User: The target is the transcriptional repressor SdpR from Alphaproteobacteria.

Target sequence: MTDLDATFAALADPTRRAILSMLLEDDMAVTDVAEPFDMSLAAISKHLIILQKAGLISQEKRGRVKWCKLEPDALRGASTWMQSFGQFEPVNLDAFEAFLATQLEDE

Starting minibinder: SNEEKELLEIMEFILDILVKRLMKKVKKYGKWGKKIEEAAENYLNSDMGSLQAKFKVFQESLEEIKEEVKEEEKKENQ

Predicted starting complex, target first:
């Protein structure tokens, strides 16, 4: 499965999209990710593996606790693919951020 | 169709994440950060019927801010 195929497959599930929204706010322990869902930890862990294989999150052990972190840069390819349809302005938010850094950060 | 609706939901989700990421990264730019955050909040809270239309409005707001930044830099170099 290509990186793009894996990304869209991972995003085609509302539970996985909810997990990503939570991780956008802060890194989370795996047990904390599972807490708001009416699902077993094992079921949530399968979702996290799918997200990790797609590159959308990373997981690391910090002491005895496994933590999840969002990897939003993995969405860059999907965003570029969407813009290639011509239905969206060819806006690169990374380029806008780079513009701001160039103009404003030398101070 | 259901497939088109699912694709649009995923596309909107991707754009929402990227816009929210931009909001967090621009907080350090003071008044410019606040202007960008306002544009992003308008996008995220918009109930426009078309994802393309609401994203276009957001993009136009960012271009306007970009031009304002350039104009202020010209004044500082005079």

Reply: All structures and binding outcomes here are computed predictions, not laboratory measurements.

User: The first mutant changes binder lysine 20 to arginine in helix 1, and leucine 51 to glycine and valine 69 to alanine in helix 3. The originals touch target Leu24, Phe88, and Phe99 with Gln103, respectively. What happens?

Reply: It scores below the starting design. Arginine still reaches target Leu24, but glycine and alanine only graze the target, suggesting a loss of useful hydrophobic contact.

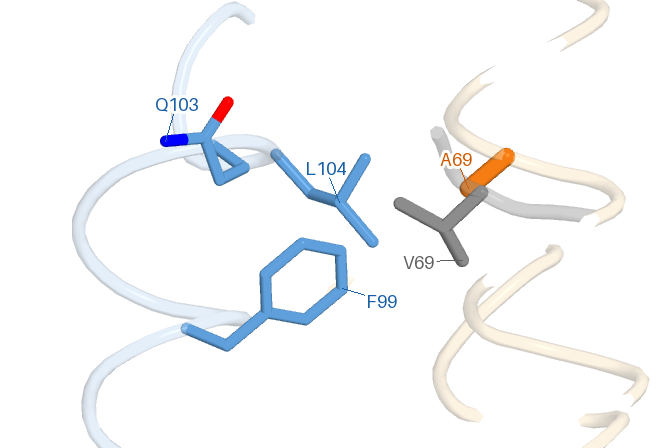
Valine 69 to alanine near target Phe99, Gln103 and Leu104, with the old side chain gray, the new orange and target residues blue. Each close-up shows one of several predicted models, with close polar atoms joined by dashes; the discussion ignores those that don't recur across predictions.

User: What about lysine 24 to phenylalanine, glutamine 59 to histidine and leucine 62 to glutamine? On the target, lysine hydrogen-bonds to Leu24's backbone, glutamine meets Glu89 and Val91, and leucine meets Phe96.

Reply: This ranks far worse. No reliable binding arrangement emerges, so contacts cannot explain why.

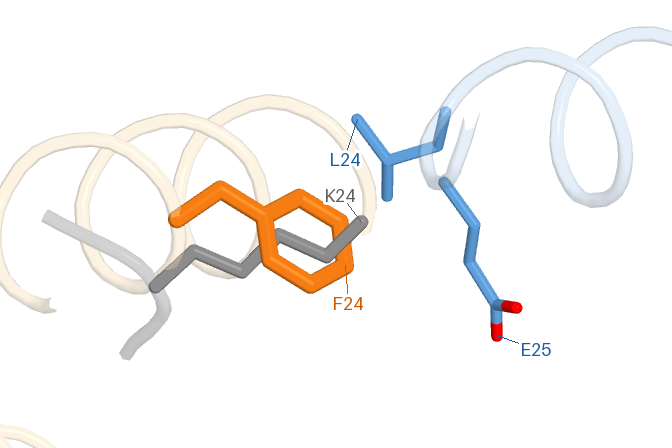
Lysine 24 to phenylalanine near target Leu24 and Glu25.

User: And isoleucine 10 to glutamate, isoleucine 36 to threonine and phenylalanine 55 to arginine, one per helix? The first isoleucine touches target Phe8, Leu11 and Ala12, the second Phe96 and Leu100, and the phenylalanine Phe88.

Reply: It scores far below the start, again without a dependable complex. Polar and charged groups probably suit these greasy patches poorly.

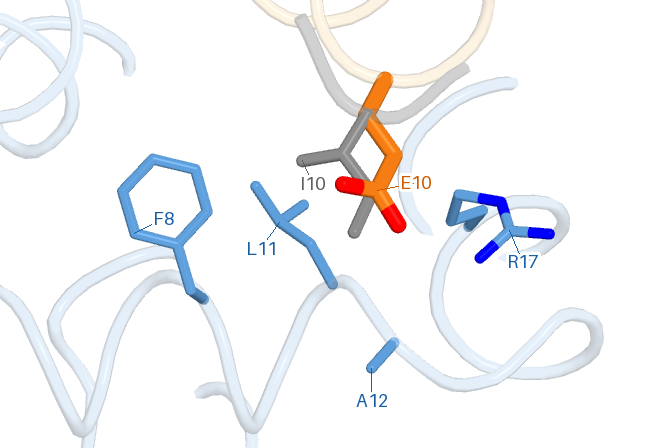
Isoleucine 10 to glutamate beside target Phe8, Leu11 and Ala12.

User: How about lysine 24 to glutamate, lysine 25 to arginine and, in the following loop, tyrosine 29 to asparagine? The lysines engage target Leu24 and Glu97; tyrosine touches Leu100, Leu104 and Glu105.

Reply: The modelled interaction gets weaker. Arginine preserves the salt bridge to target Glu97, but glutamate finds no lasting partner and asparagine retains only Leu104. Either loss could matter.

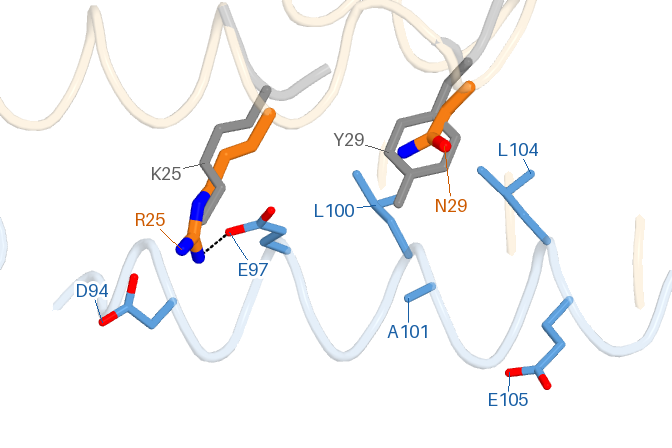
Tyrosine 29 to asparagine and lysine 25 to arginine near target Glu97, Leu100 and Leu104.

User: Next are lysine 28 to glutamate, glutamine 59 to isoleucine and lysine 66 to glycine. The loop lysine pairs with target Glu105; in helix 3, glutamine meets Glu89 and Val91, and lysine Phe99.

Reply: The mutant ranks worse. Isoleucine keeps both partners, but glutamate disengages and glycine hardly reaches target Phe99. Charge repulsion and a less stable helix are plausible causes.

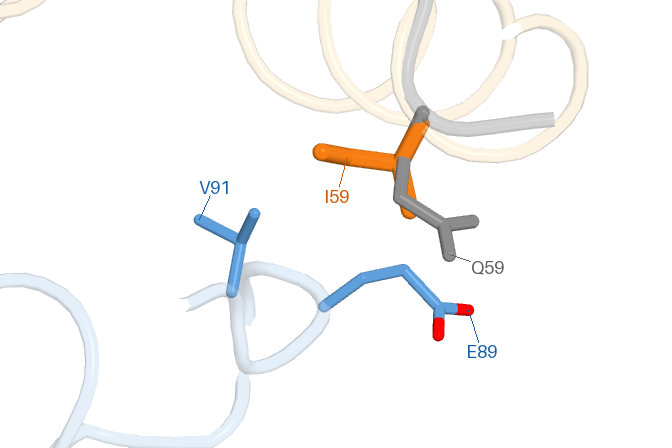
Glutamine 59 to isoleucine beside target Glu89 and Val91.

User: What of isoleucine 10 to aspartate, methionine 11 to tyrosine and lysine 56 to tyrosine? Isoleucine covers the target's Phe8 patch, methionine touches Met82 and Phe88, and lysine has no regular partner.

Reply: It scores below the start. Binder Tyr11 adds target Ser79 and binder Tyr56 stays unengaged. Aspartate keeps only target Phe8, likely being too short and charged for that patch.

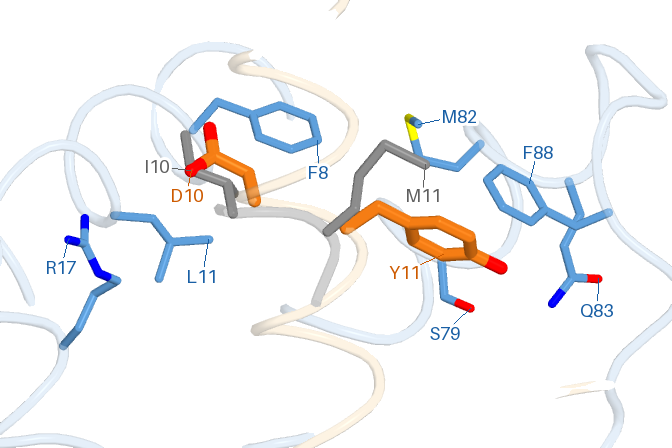
Methionine 11 to tyrosine and isoleucine 10 to aspartate near target Phe8, Ser79 and Met82.

User: Consider leucine 18 to isoleucine, valine 26 to isoleucine and valine 69 to isoleucine. The first two, in helix 1, only brush the target; the third touches its Phe99 and Gln103.

Reply: It ranks about the same and is not kept. Binder Ile18 meets target Leu93, binder Ile26 remains marginal, and binder Ile69 trades target Gln103 for Leu104. These conservative mutations seem to merely redistribute contact.

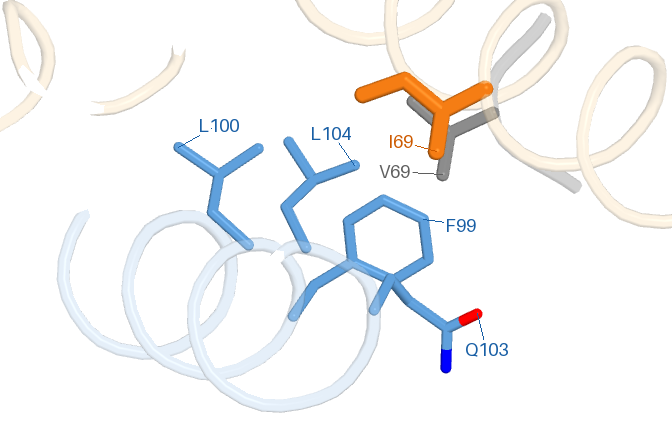
Valine 69 to isoleucine near target Phe99, Gln103 and Leu104.

User: And isoleucine 17 to serine, tyrosine 29 to asparagine and phenylalanine 55 to isoleucine? The helix 1 isoleucine touches target Leu24 and Leu75, tyrosine the Leu100 region, and phenylalanine Phe88.

Reply: The modelled interaction weakens. Although the new isoleucine adds target Val91, serine loses Leu75 and asparagine detaches, probably leaving hydrophobic surface uncovered.

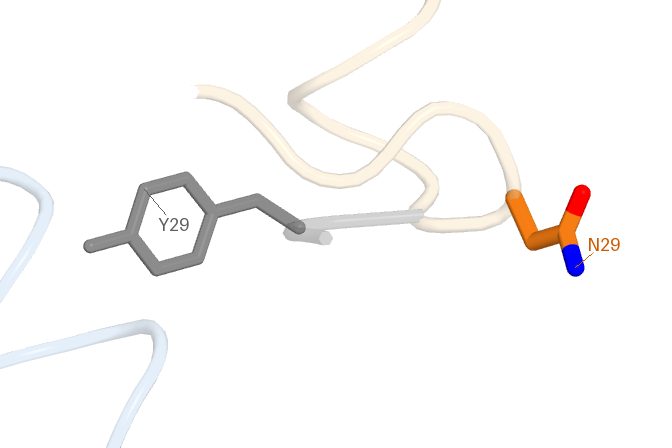
Tyrosine 29 to asparagine, with the old binder overlaid on the new pose and no target residue close enough to draw.

User: What about isoleucine 10 to methionine, lysine 24 to tyrosine and glutamine 52 to tyrosine? The first two engage the target's Phe8 patch and Leu24; glutamine, in helix 3, hydrogen-bonds to Gln87 and touches Phe88.

Reply: This ranks worse. Methionine misses target Ala12, and neither tyrosine keeps its predecessor's hydrogen bond. These losses apparently outweigh new contacts elsewhere.

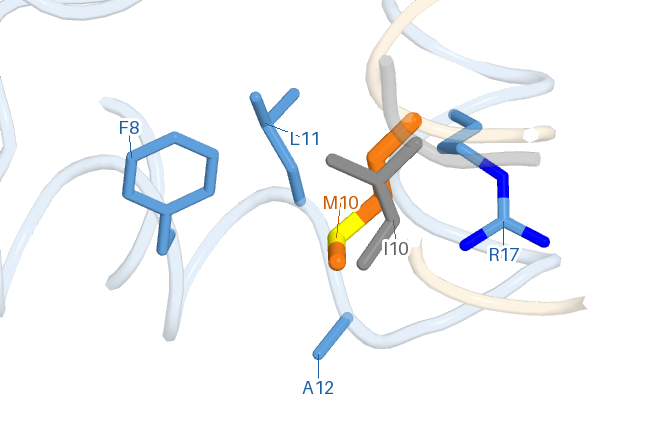
Isoleucine 10 to methionine beside target Phe8, Leu11 and Ala12.

User: Take phenylalanine 13 to tyrosine, isoleucine 14 to valine and phenylalanine 55 to histidine. In helix 1, phenylalanine touches target Leu11, Arg17 and Leu20, and isoleucine spans Phe8, Leu11, Leu75 and Met82. The other phenylalanine meets Phe88.

Reply: It scores below the start. Tyrosine hydrogen-bonds to target Arg17 and Ser21, and histidine to Glu89. However, tyrosine loses Leu20 and valine loses Phe8 and Leu11, so the new bonds may not repay the lost packing.

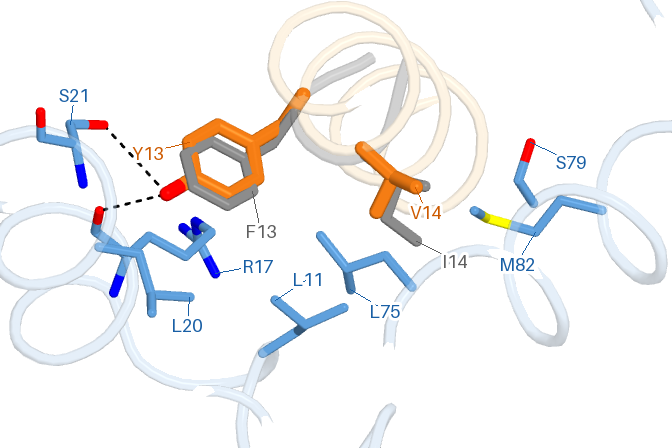
Phenylalanine 13 to tyrosine and isoleucine 14 to valine near target Leu11, Arg17, Ser21 and Leu75.

User: How do lysine 20 to isoleucine, leucine 62 to methionine and valine 69 to tyrosine fare? The originals touch target Leu24, Phe96, and Phe99 with Gln103.

Reply: The modelled interaction gets weaker. The first two keep their partners, while tyrosine hydrogen-bonds to target Gln103's backbone and exchanges Phe99 for Leu104. Its bulk may disturb nearby packing.

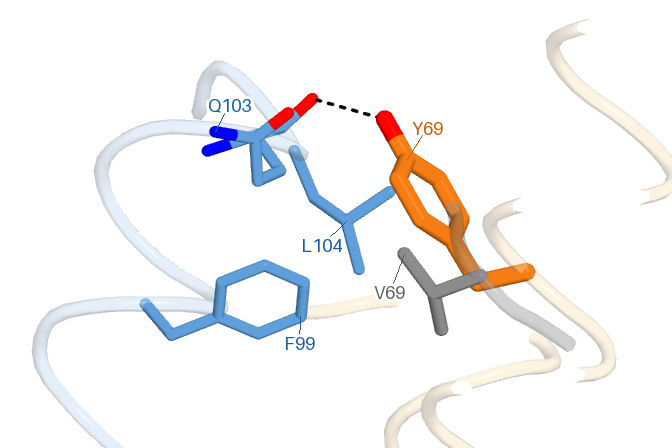
Valine 69 to tyrosine near target Phe99, Gln103 and Leu104.

User: And isoleucine 14 to valine, arginine 21 to serine and lysine 25 to leucine, all in helix 1? Isoleucine spans the target's Phe8 and Leu75 patches, arginine touches Pro72 and pairs with Asp73, Asp94 and Glu97, and lysine pairs with Glu97.

Reply: The mutant ranks worse. Valine again misses target Phe8 and Leu11, serine keeps only Pro72, and leucine meets Leu93. Lost packing or lost salt bridges could be responsible.

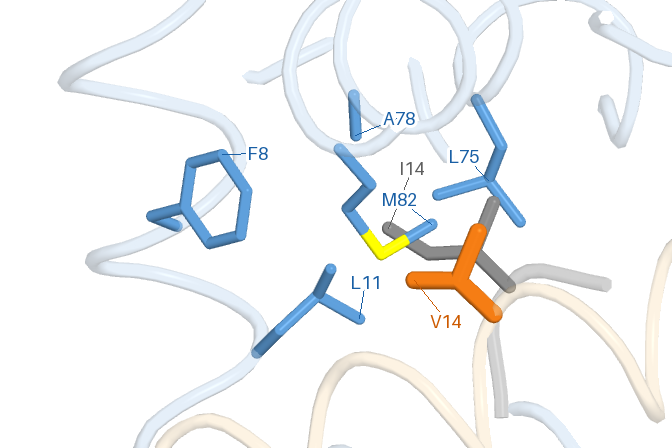
Isoleucine 14 to valine among target Phe8, Leu11, Leu75 and Met82.

User: What of arginine 21 to tyrosine, glutamine 52 to tryptophan and valine 69 to isoleucine? Arginine makes those salt bridges but lies near target Arg76; glutamine touches Gln87 and Phe88, and valine Phe99 and Gln103.

Reply: It scores above the start and becomes the best design so far, carrying all three mutations forward. Tyrosine rests against target Leu24 and Pro72, tryptophan against Met82, Gln83 and Phe88, and isoleucine against Phe99 and Leu104. Added hydrophobic contact and relief of repulsion may outweigh the salt bridges, though no mutation is tested alone.

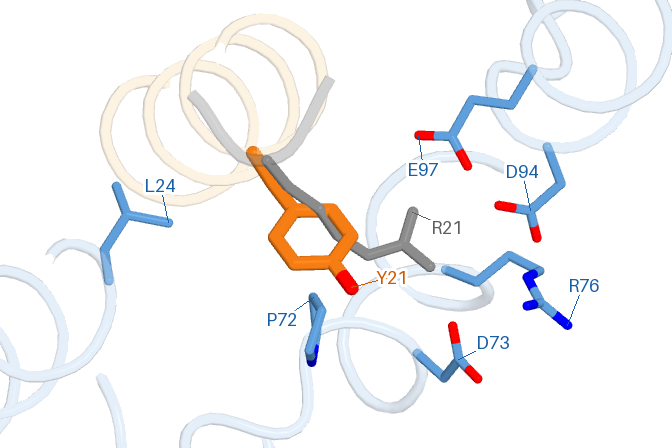
Arginine 21 to tyrosine near target Leu24, Pro72 and Arg76.

User: Next are isoleucine 36 to threonine, glutamate 38 to lysine and alanine 53 to glutamate. Only the helix 2 isoleucine consistently touches the target, at Phe96 and Leu100.

Reply: This ranks far worse than the best design so far. Threonine just skims target Leu100, the new charges stay unengaged, and binder Trp32 and Ile69 lose target Leu104. The isoleucine may support this whole patch, although the charges could also contribute.

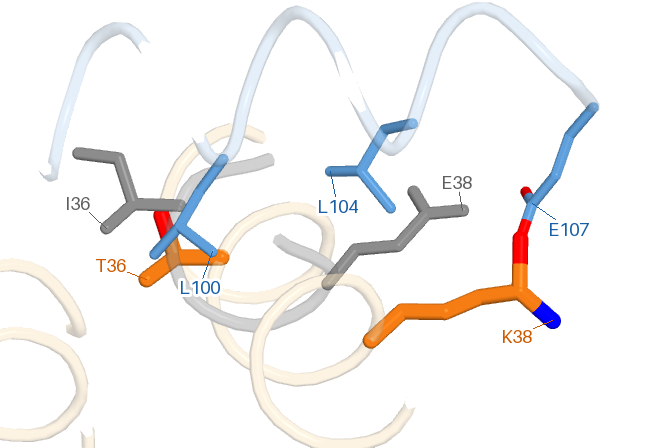
Isoleucine 36 to threonine and glutamate 38 to lysine, with the old binder overlaid on the new pose, near target Leu100, Leu104 and Glu107.

User: How about isoleucine 17 to methionine, valine 57 to lysine and glutamate 73 to isoleucine? Isoleucine touches target Leu24 and Leu75; in helix 3, valine has no regular partner and glutamate grazes Gln103.

Reply: The modelled interaction gets stronger, and all three join the best design so far. Methionine keeps both partners and adds target Leu20, Ser21 and Leu70, isoleucine settles against Gln103, and lysine stays unengaged. Methionine's flexible reach plausibly helps, but its share is unknown.

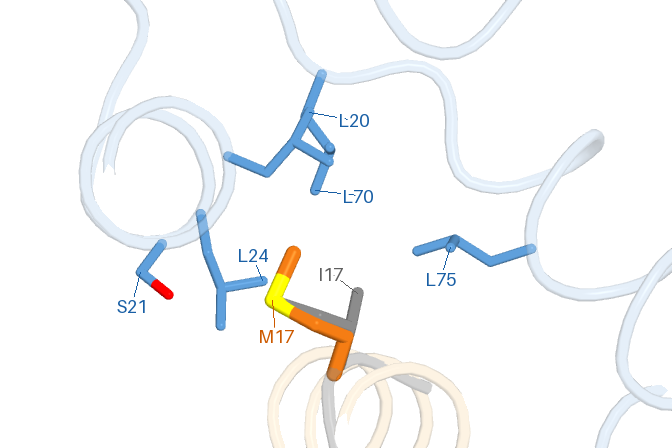
Isoleucine 17 to methionine among target Leu20, Ser21, Leu24, Leu70 and Leu75.

User: Consider isoleucine 14 to alanine, tyrosine 29 to tryptophan and isoleucine 36 to methionine. The first spans the target's Phe8 and Leu75 patches, the second touches Leu100, Leu104 and Glu105, and the third Phe96 and Leu100.

Reply: It scores far below the best design so far. Tryptophan adds target Ala101 and Asp106, and methionine keeps its partners, but alanine scarcely reaches anything, probably leaving a costly cavity.

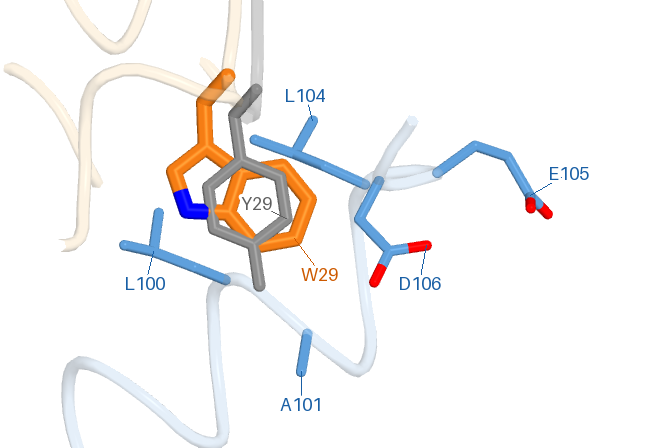
Tyrosine 29 to tryptophan near target Leu100, Ala101, Leu104 and Asp106.

User: And phenylalanine 13 to leucine, phenylalanine 55 to tyrosine and isoleucine 73 to leucine? The first touches target Leu11, Arg17 and Leu20, the second now Val91, and the third Gln103.

Reply: The modelled interaction gets far weaker. Binder Leu13 misses target Leu11, tyrosine shifts to target Phe88, and binder Leu73 keeps its partner. Binder Leu7 and Ile10 also lose contacts, suggesting that helix 1 sits less snugly.

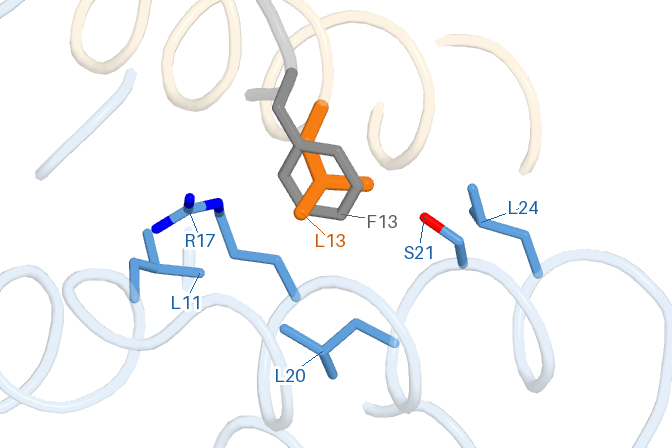
Phenylalanine 13 to leucine beside target Leu11, Arg17 and Leu20.

User: Which design is best overall, and what does this target want?

Reply: The binder carrying Met17, Tyr21, Trp52, Lys57, Ile69 and Ile73 ranks far better than the start, with a confidently predicted interface.

Final sequence: SNEEKELLEIMEFILDMLVKYLMKKVKKYGKWGKKIEEAAENYLNSDMGSLWAKFKKFQESLEEIKEEIKEEIKKENQ

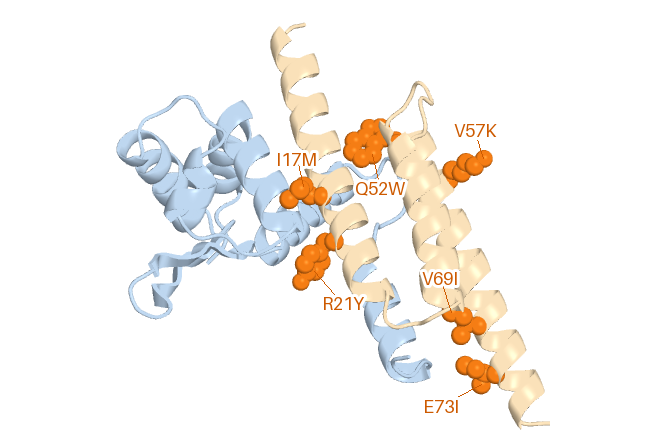
The final complex, with the target pale blue, the binder pale orange and mutated side chains as orange spheres.

The predictions favor a hydrophobic face on helix 1: binder Ile10, Phe13 and Ile14 around target Leu11, flexible binder Met17 among the target's leucines, and aromatic binder Tyr21 against target Pro72. On helix 3, they favor a large aromatic at 52 beside target Met82 and Phe88, and aliphatic side chains at 62, 69 and 73. Binder Tyr29, Trp32 and Ile36 cover the target's Phe96, Leu100 and Leu104 patch, while binder Lys25 and Lys28 pair with nearby acidic residues.

Because the mutations come in groups, these preferences are inferences. The predictions disfavor mutants that put acids at binder position 10, shrink 13, 14 or 29, make 36 polar, or trade hydrophobic packing for hydrogen bonds.